# A nanobody against shikimate kinase, one change at a time

A tryptophan, with its broad, flat indole ring, sat on a helix at the site studied here. Lysine, histidine and leucine side chains followed it along the helix, and strands and loops lay alongside. The target was shikimate kinase from Mucilaginibacter, possibly just one domain of it, and the binder was a nanobody (VHH).

Target sequence: MKIFIIGFMGCGKTTWGRKLANHLGFEFMDLDHVFEAKAGMPITEYFTANGQDAFREMESSILKETDYPENVVVSTGGGLPCFFDNMTWMNANGQSLYIKLSPKTLAERLDKGKTTRPLF

Starting nanobody: QVQLVESGGGLVQPGGRLRLSCAASGFTSSPIIMQWYRQSPGTERELVAAILVKDGLADYGDSVKGRFTISRDNAKTTVYLEMNSLKPEDTATYYCSAYYNFRNYWGRGTQVTVSS

The predicted pose of the binder on its target:
């Protein structure tokens, strides 16, 4: 069982994700950490050097190609559900859990340009 | 049948307090996460508070932090929202939601009106 945590923007996702994983007896995985390990650099640096399109392509590939444990809580990046078919993929390959913002609300913020910084 | 029933809404003056309840029935075990949302006419639903039911870990929307408290009963079938220092801006329909058996369930909502 994969449980994808969606809607976090900021530092709360690791605390909630780890506690949820502990209550379920599941492993915990942070896709931002997987990204940084694979890229060999912080996400902000990768984004600056390569731009949003490259970042979002690699983020989507990491989501879909990571070798997940059988039972895992997966923390997703703040913008991840809004790009490509990522939300559809997560619903087909696991369960989505919305904690702070819905995918619709995240997409509306991105489309309207209401954030002054990229969603990671 | 899973049901969530909100209660405790009403009319209150600014600076007042209310306690909302969300009674969960038809669940064979406690929901994992329970949340309060609110919606004013012409706006989108806004997260107010969330609780990890077994643990009691709580989080709040920025506009209510320090004024509202989410809690649960010992049986973990009822979740409360204590609302203090109420403002006209808190006027909304308040909805309870529960994450249970990997699905989200919603109540019908209860109206809170803060008016002088």
């Amino acid at each position: 069982m994969k449980i994808f945590i969606i809607g976090f923007m900021g530092c709360g996702k690791t605390t909630w994700g780890r506690k949820l994983a502990n209550h379920l007896g599941f492993e915990f995985m942070d896709l931002d950490h997987v990204f940084e390990a694979k890229a060999g650099m912080p996400i902000t640096e990768y984004f600056t050097a390569n731009g949003q399109d490259a970042f979002r392509e690699m983020e989507s590939s990491i989501l879909k190609e990571t070798d997940y444990p059988e039972n895992v809580v997966v923390s997703t990046g703040g913008g991840l559900p809004c790009f490509f078919d990522n939300m559809t993929w997560m619903n087909a390959n696991g369960q989505s859990l919305y904690i702070k913002l819905s995918p619709k609300t995240l997409a509306e913020r991105l489309d309207k340009g209401k954030t002054t910084r990229p969603l990671f | 049948q899973v049901q969530l029933v909100e209660s405790g809404g009403g009319l209150v003056q600014p600076g007042g307090r209310l306690r909302l309840s969300c009674a969960a029935s038809g669940f064979t075990s406690s929901p994992i996460i329970m949340q309060w949302y609110r919606q004013s006419p012409g706006t989108e639903r806004e997260l107010v508070a969330a609780i990890l039911v077994k643990d009691g870990l709580a989080d709040y929307g920025d506009s209510v932090k320090g004024r509202f408290t989410i809690s649960r009963d010992n049986a973990k079938t009822t979740v409360y929202l204590e609302m203090n220092s109420l403002k006209p801006e808190d006027t909304a329909t308040y909805y309870c939601s529960a994450y249970y058996n990997f699905r989200n369930y919603w109540g019908r909502g209860t109206q809170v009106t803060v008016s002088s």

Every structure and binding outcome here was computed, not measured. Residues are numbered sequentially along each chain, without an antibody numbering scheme.

In the starting model, the nanobody's CDR2 lay along the target's helix at W16, K19 and H23, CDR1 touched both helix and strand, and CDR3 reached the target's M1, I3 and L97. A script chose the changes. Each mutant was built on and compared with the best design so far, called the template.

## 1. F102A

F102A, in CDR3, was predicted to bind more weakly. The phenylalanine had rested against the target's M1 and I3, both nonpolar strand residues. Alanine keeps just a methyl group, probably too little to cover them. The mutant could not be placed on the target with confidence, and the starting design remained the template.

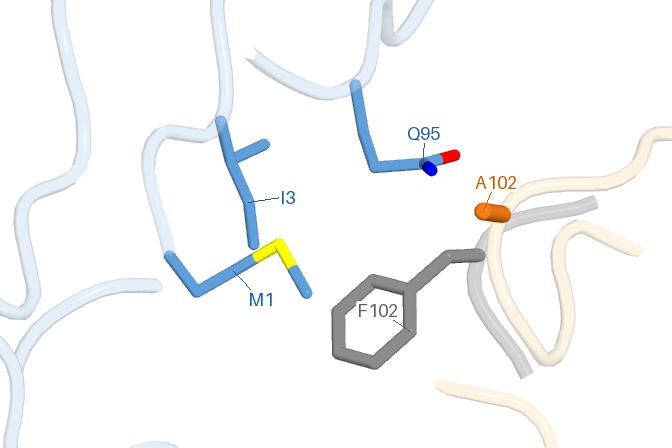
F102A overlaid on the template's pose, with the old side chain in gray, the new one in orange and the target's M1, I3 and Q95 in blue. The close-ups each come from a single predicted structure, whose polar contacts are dashed; the description keeps to bonds found in a majority of the models.

## 2. A50M

With A50M, in CDR2, computed binding was about the same. Alanine had touched the target's W16, and the longer, flexible methionine reached its I99 as well. Elsewhere, the nanobody's N104 gained a hydrogen bond to the backbone of target S96, while its D55 lost a salt bridge to target K19. The gains and the loss may have cancelled out, and the change was not kept.

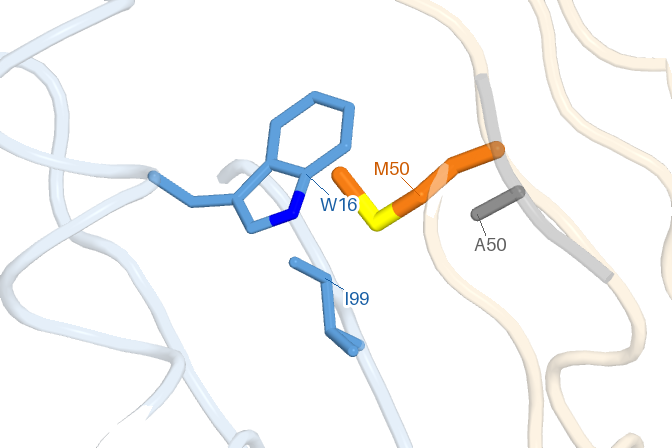
A50M beside the target's W16 and I99.

## 3. D59E

D59E, also in CDR2, was predicted to bind far more tightly. Aspartate had touched the target's W16 and formed a salt bridge with its K100. Glutamate, with the same charge and one more methylene, lay against the target's F8, W16 and I99 instead. Target K100 found a new partner in the nanobody's D62.

The extra length seems to have let the side chain reach more nonpolar surface without costing the interface a salt bridge. This mutant became the template.

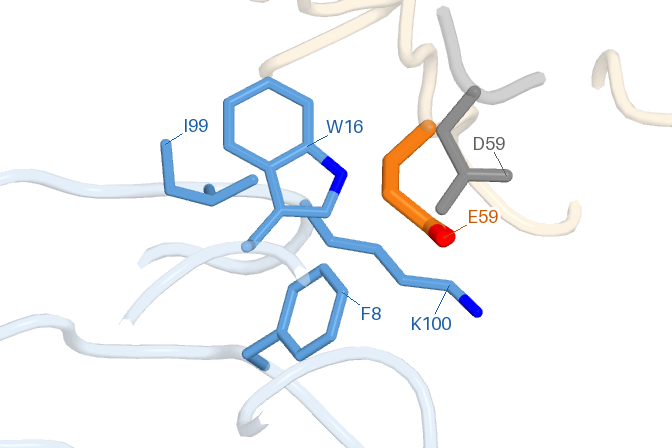
D59E with the target's F8, W16, I99 and K100.

## 4. Q35L

Predicted affinity decreased sharply with Q35L, in CDR1. In the template, the glutamine made a hydrogen bond to the backbone of the target's Y98. Leucine is similar in size but cannot form such a bond, so it may have left a polar backbone group covered and unpaired. No reliable binding pose emerged, and glutamine stayed.

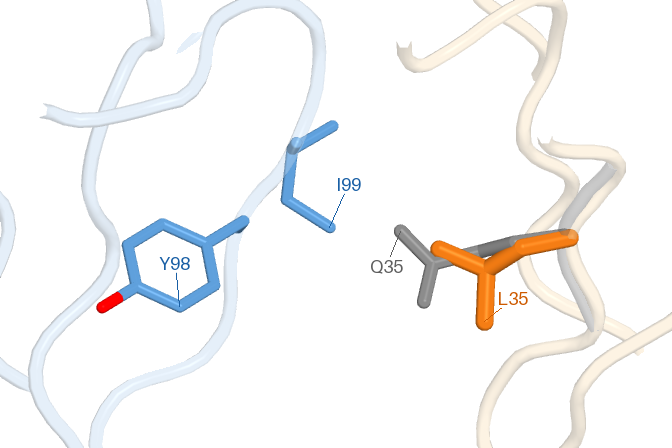
Q35L overlaid on the template's pose, near the target's Y98 and I99.

## 5. I33V

The CDR1 change I33V was predicted to bind worse. Isoleucine had touched both W16 and L20 on the target's helix. Valine, one carbon smaller, kept W16 but no longer reached L20, and the salt bridge between nanobody D62 and target K100 also disappeared. A small gap in the hydrophobic packing is a plausible cause. The template kept its isoleucine.

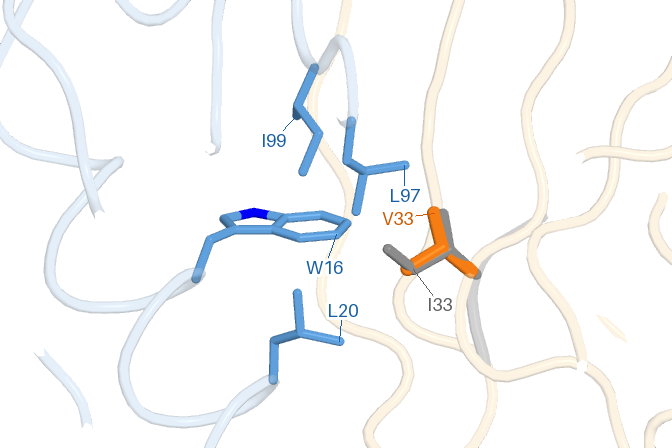
I33V among the target's W16, L20, L97 and I99.

## 6. I32R

Next door in CDR1, I32R sent computed binding far down. The isoleucine had sat against the target's L24, a simple pairing of hydrocarbon side chains. Arginine is long and charged, and a leucine offers nothing to compensate that charge. This mismatch may explain the drop, although the model gave no trustworthy arrangement to inspect. The change was discarded.

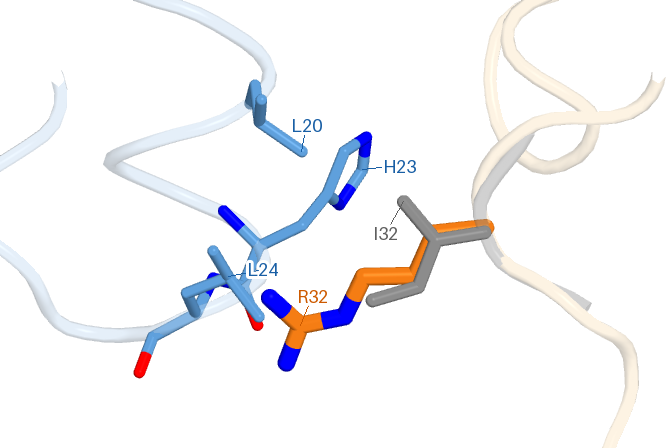
I32R overlaid on the template's pose, next to the target's L20, H23 and L24.

## 7. L57F

L57F, in CDR2, left predicted affinity essentially unchanged. Leucine had lain against the target's W16 and K19, and phenylalanine kept both while adding T15.

Other contacts shifted too. The nanobody's I32 picked up target L20 and H23, and its Q35 gained a hydrogen bond to the backbone of target K100. Meanwhile, nanobody E44 and L47 lost touch with target K104 and I99, respectively, and nanobody D55 lost its hydrogen bond to target H23. The ring apparently fitted, but with no net benefit, so leucine was retained.

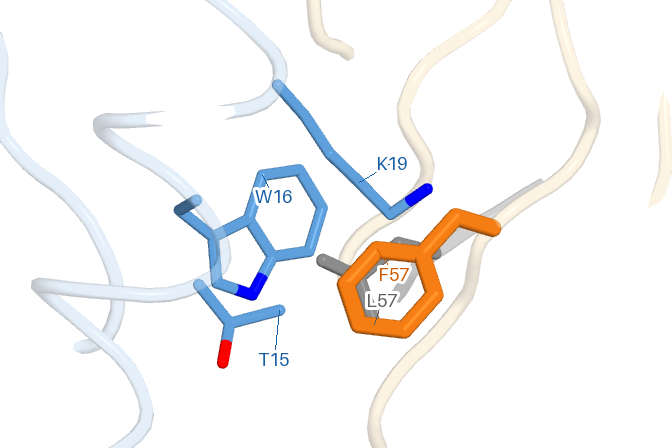
L57F alongside the target's T15, W16 and K19.

## 8. Y99R

Y99R, in CDR3, was predicted to bind much more weakly. Tyrosine had done two jobs on a target strand, lying against Q95 and L97 and hydrogen bonding to Q95. Arginine can also donate hydrogen bonds, but it replaces a rigid aromatic ring with a flexible, charged chain that probably suited L97 poorly. The mutant's position on the target was uncertain, and the template stood.

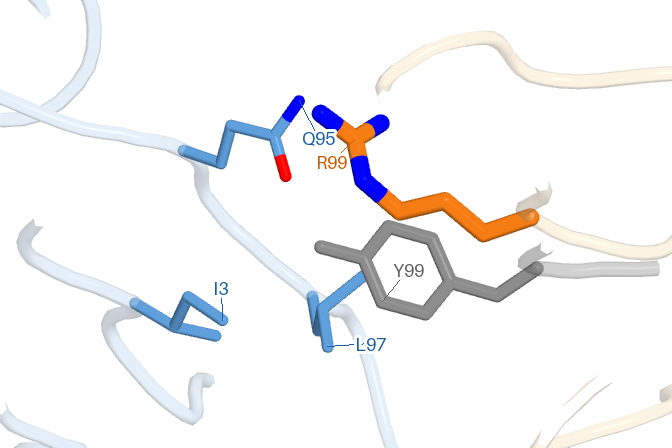
Y99R overlaid on the template's pose, with the target's I3, Q95 and L97.

## 9. L57N

Computed binding fell steeply with L57N, in CDR2. Asparagine resembles leucine in outline but ends in a polar amide. The target's W16 ring and the hydrocarbon stem of its K19 had accepted both leucine and phenylalanine, which suggests that this spot needed a nonpolar partner. The prediction did not settle on a dependable complex, and the change was dropped.

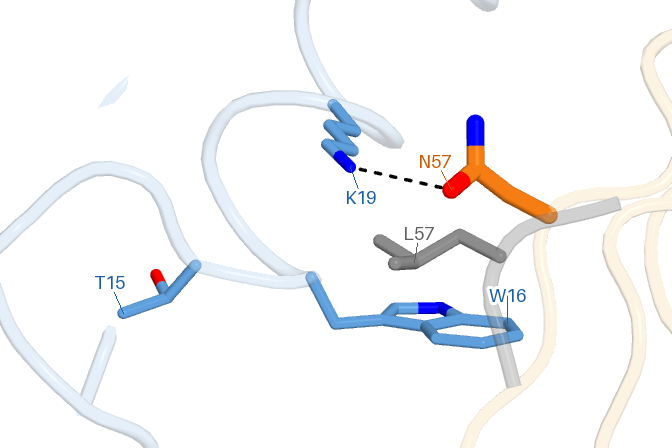
L57N near the target's T15, W16 and K19.

## 10. L57I

L57I, at the same position, was also predicted to bind far worse. Isoleucine is leucine's isomer, so a loss of hydrophobicity cannot be the reason. It branches at the carbon next to the backbone, whereas leucine and phenylalanine branch one carbon farther out, and that may have spoiled the fit against the target's W16 and K19. With no credible pose, the contacts could not confirm this idea. Leucine stayed.

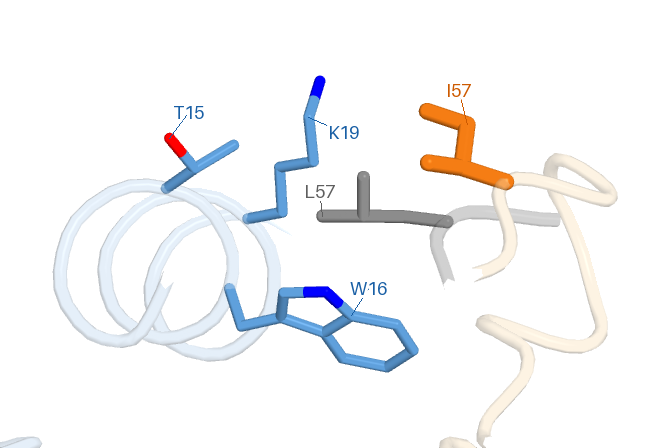
L57I shown with the target's T15, W16 and K19.

## 11. F102S

With F102S, in CDR3, predicted affinity decreased greatly. In the current template, the phenylalanine nestled among the target's M1, I3, L24 and F26, while its backbone hydrogen bonded to target Q95. Serine could in principle keep a backbone bond, but it is too small and polar to cover that hydrophobic cluster. As with alanine, losing the ring was the likely problem, and the docking was unreliable. The template did not change.

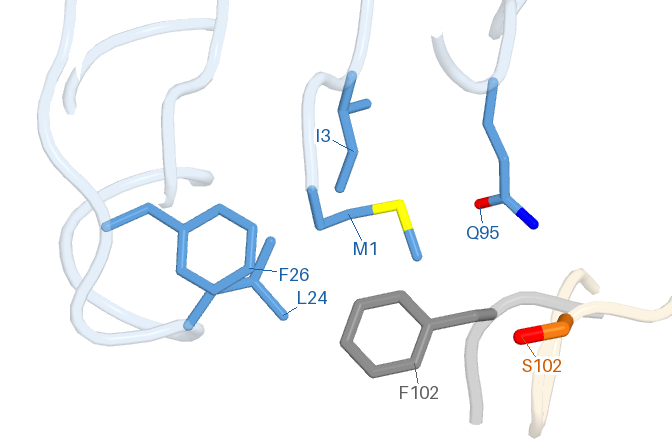
F102S overlaid on the template's pose, among the target's M1, I3, L24, F26 and Q95.

## 12. F102E

F102E was predicted to bind much more weakly as well. Glutamate has more reach than serine, but it would bring a negative charge to the target's M1, I3, L24 and F26, none of which can pair with it. Again the binding mode was unresolved. Together, the substitutions here suggested a need for both bulk and nonpolar character, and phenylalanine was kept.

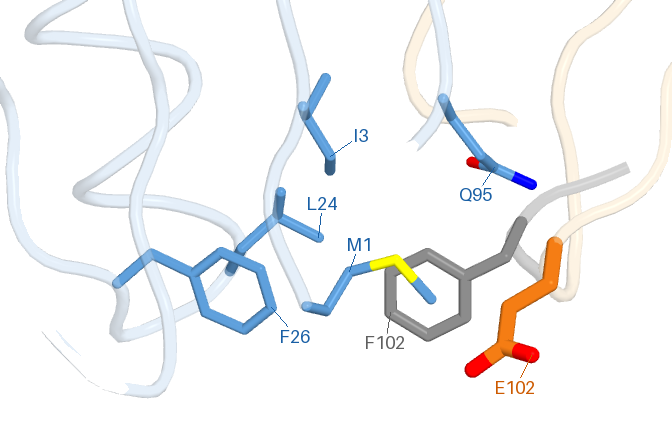
F102E overlaid on the template's pose, facing the target's M1, I3, L24, F26 and Q95.

## 13. A50S

Computed binding went up with A50S, in CDR2. Alanine had touched the target's W16. Serine kept that contact, added target I99 and formed a hydrogen bond to the I99 backbone. Methionine had also reached I99, on an earlier template and without benefit, so the hydroxyl's bond looks like the useful addition.

Nearby, the nanobody's L47 gained contact with target Y98, and its E59 took over the salt bridge to target K100 from D62. Nanobody E44 lost contact with target K104. This mutant, carrying D59E and A50S, became the template.

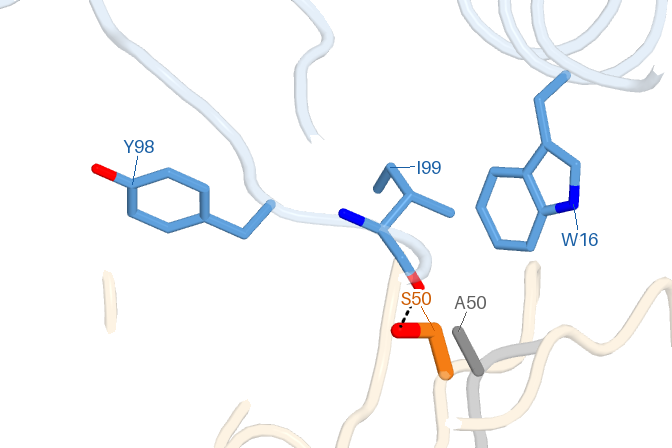
A50S with the target's W16, Y98 and I99.

## 14. Y99W

Y99W, in CDR3, was predicted to bind more tightly. Tryptophan preserved tyrosine's contacts with the target's Q95 and L97, including a hydrogen bond to Q95, and its larger ring also reached target I3 and L24. Unlike arginine, it offered a hydrogen bond donor on a broad, uncharged surface, which probably suited this mostly nonpolar spot between strands and helix. Y99W joined the template.

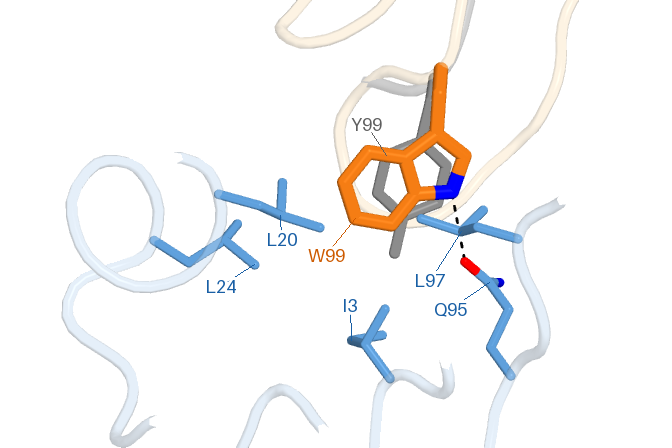
Y99W among the target's I3, L20, L24, Q95 and L97.

## 15. I33W

I33W, in CDR1, caused a large decrease in predicted affinity. Isoleucine had fitted against the target's W16 and L20. Tryptophan is also hydrophobic but much bulkier, and the model could no longer position the nanobody convincingly. Since the smaller valine had also lowered computed binding, the space seems to have closely matched isoleucine. The change was not carried forward.

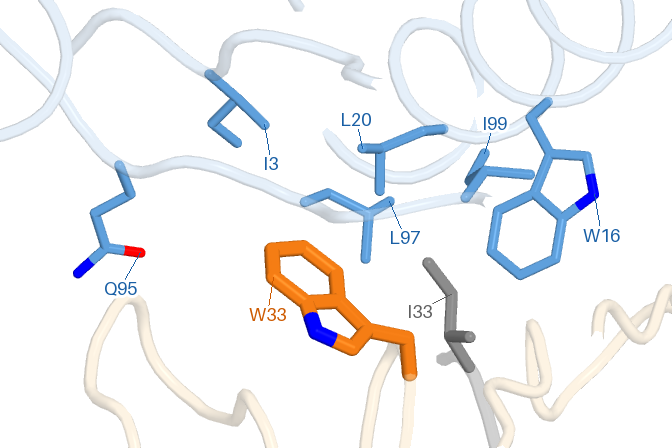
I33W surrounded by the target's I3, W16, L20, Q95, L97 and I99.

## 16. I33D

The I33D mutant was predicted to bind far worse. Aspartate would put a short, charged side chain where isoleucine had met the target's W16 and L20. That probably sacrificed hydrophobic contact and added the cost of stripping water from a carboxylate. No well-defined complex was obtained, and isoleucine remained.

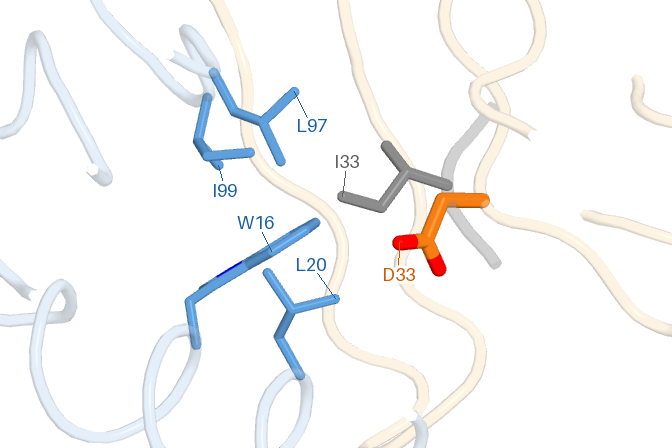
I33D overlaid on the template's pose, near the target's W16, L20, L97 and I99.

## The final design

The best design was mutant 14, which combined A50S, D59E and Y99W. It was predicted to bind far more tightly than the starting nanobody, and its interface was modelled with confidence.

Final nanobody: QVQLVESGGGLVQPGGRLRLSCAASGFTSSPIIMQWYRQSPGTERELVASILVKDGLAEYGDSVKGRFTISRDNAKTTVYLEMNSLKPEDTATYYCSAWYNFRNYWGRGTQVTVSS

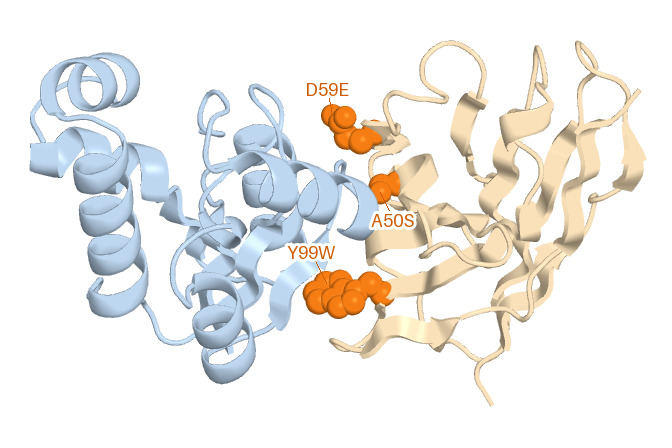
The whole final complex, with the target in pale blue, the nanobody in pale orange and the side chains changed from the start as orange spheres.

## What this target wants from a binder

Around the target's W16, the predictions favored closely fitted side chains: isoleucine at nanobody position 33, leucine or phenylalanine at 57, and glutamate at 59, long enough to reach target F8 and I99. The nanobody's L52, K54 and D55 also lined the helix at K19 and H23, but were never varied.

Toward the target's M1, I3, L24, F26 and L97, the predictions favored large aromatic rings, with tryptophan at nanobody position 99 and phenylalanine at 102, supported by isoleucine at 32. Along the target's backbone at Y98 and I99, they favored hydrogen bonding partners, namely glutamine at nanobody position 35 and serine at 50.

They argued against putting charge at nanobody positions 32, 33, 99 or 102, shrinking 102, or making 35 nonpolar or 57 polar. Hydrophobicity alone was not enough either: valine or tryptophan at 33 and isoleucine at 57 all lowered predicted affinity, which suggests that this surface needs the matching shape as well as the matching chemistry.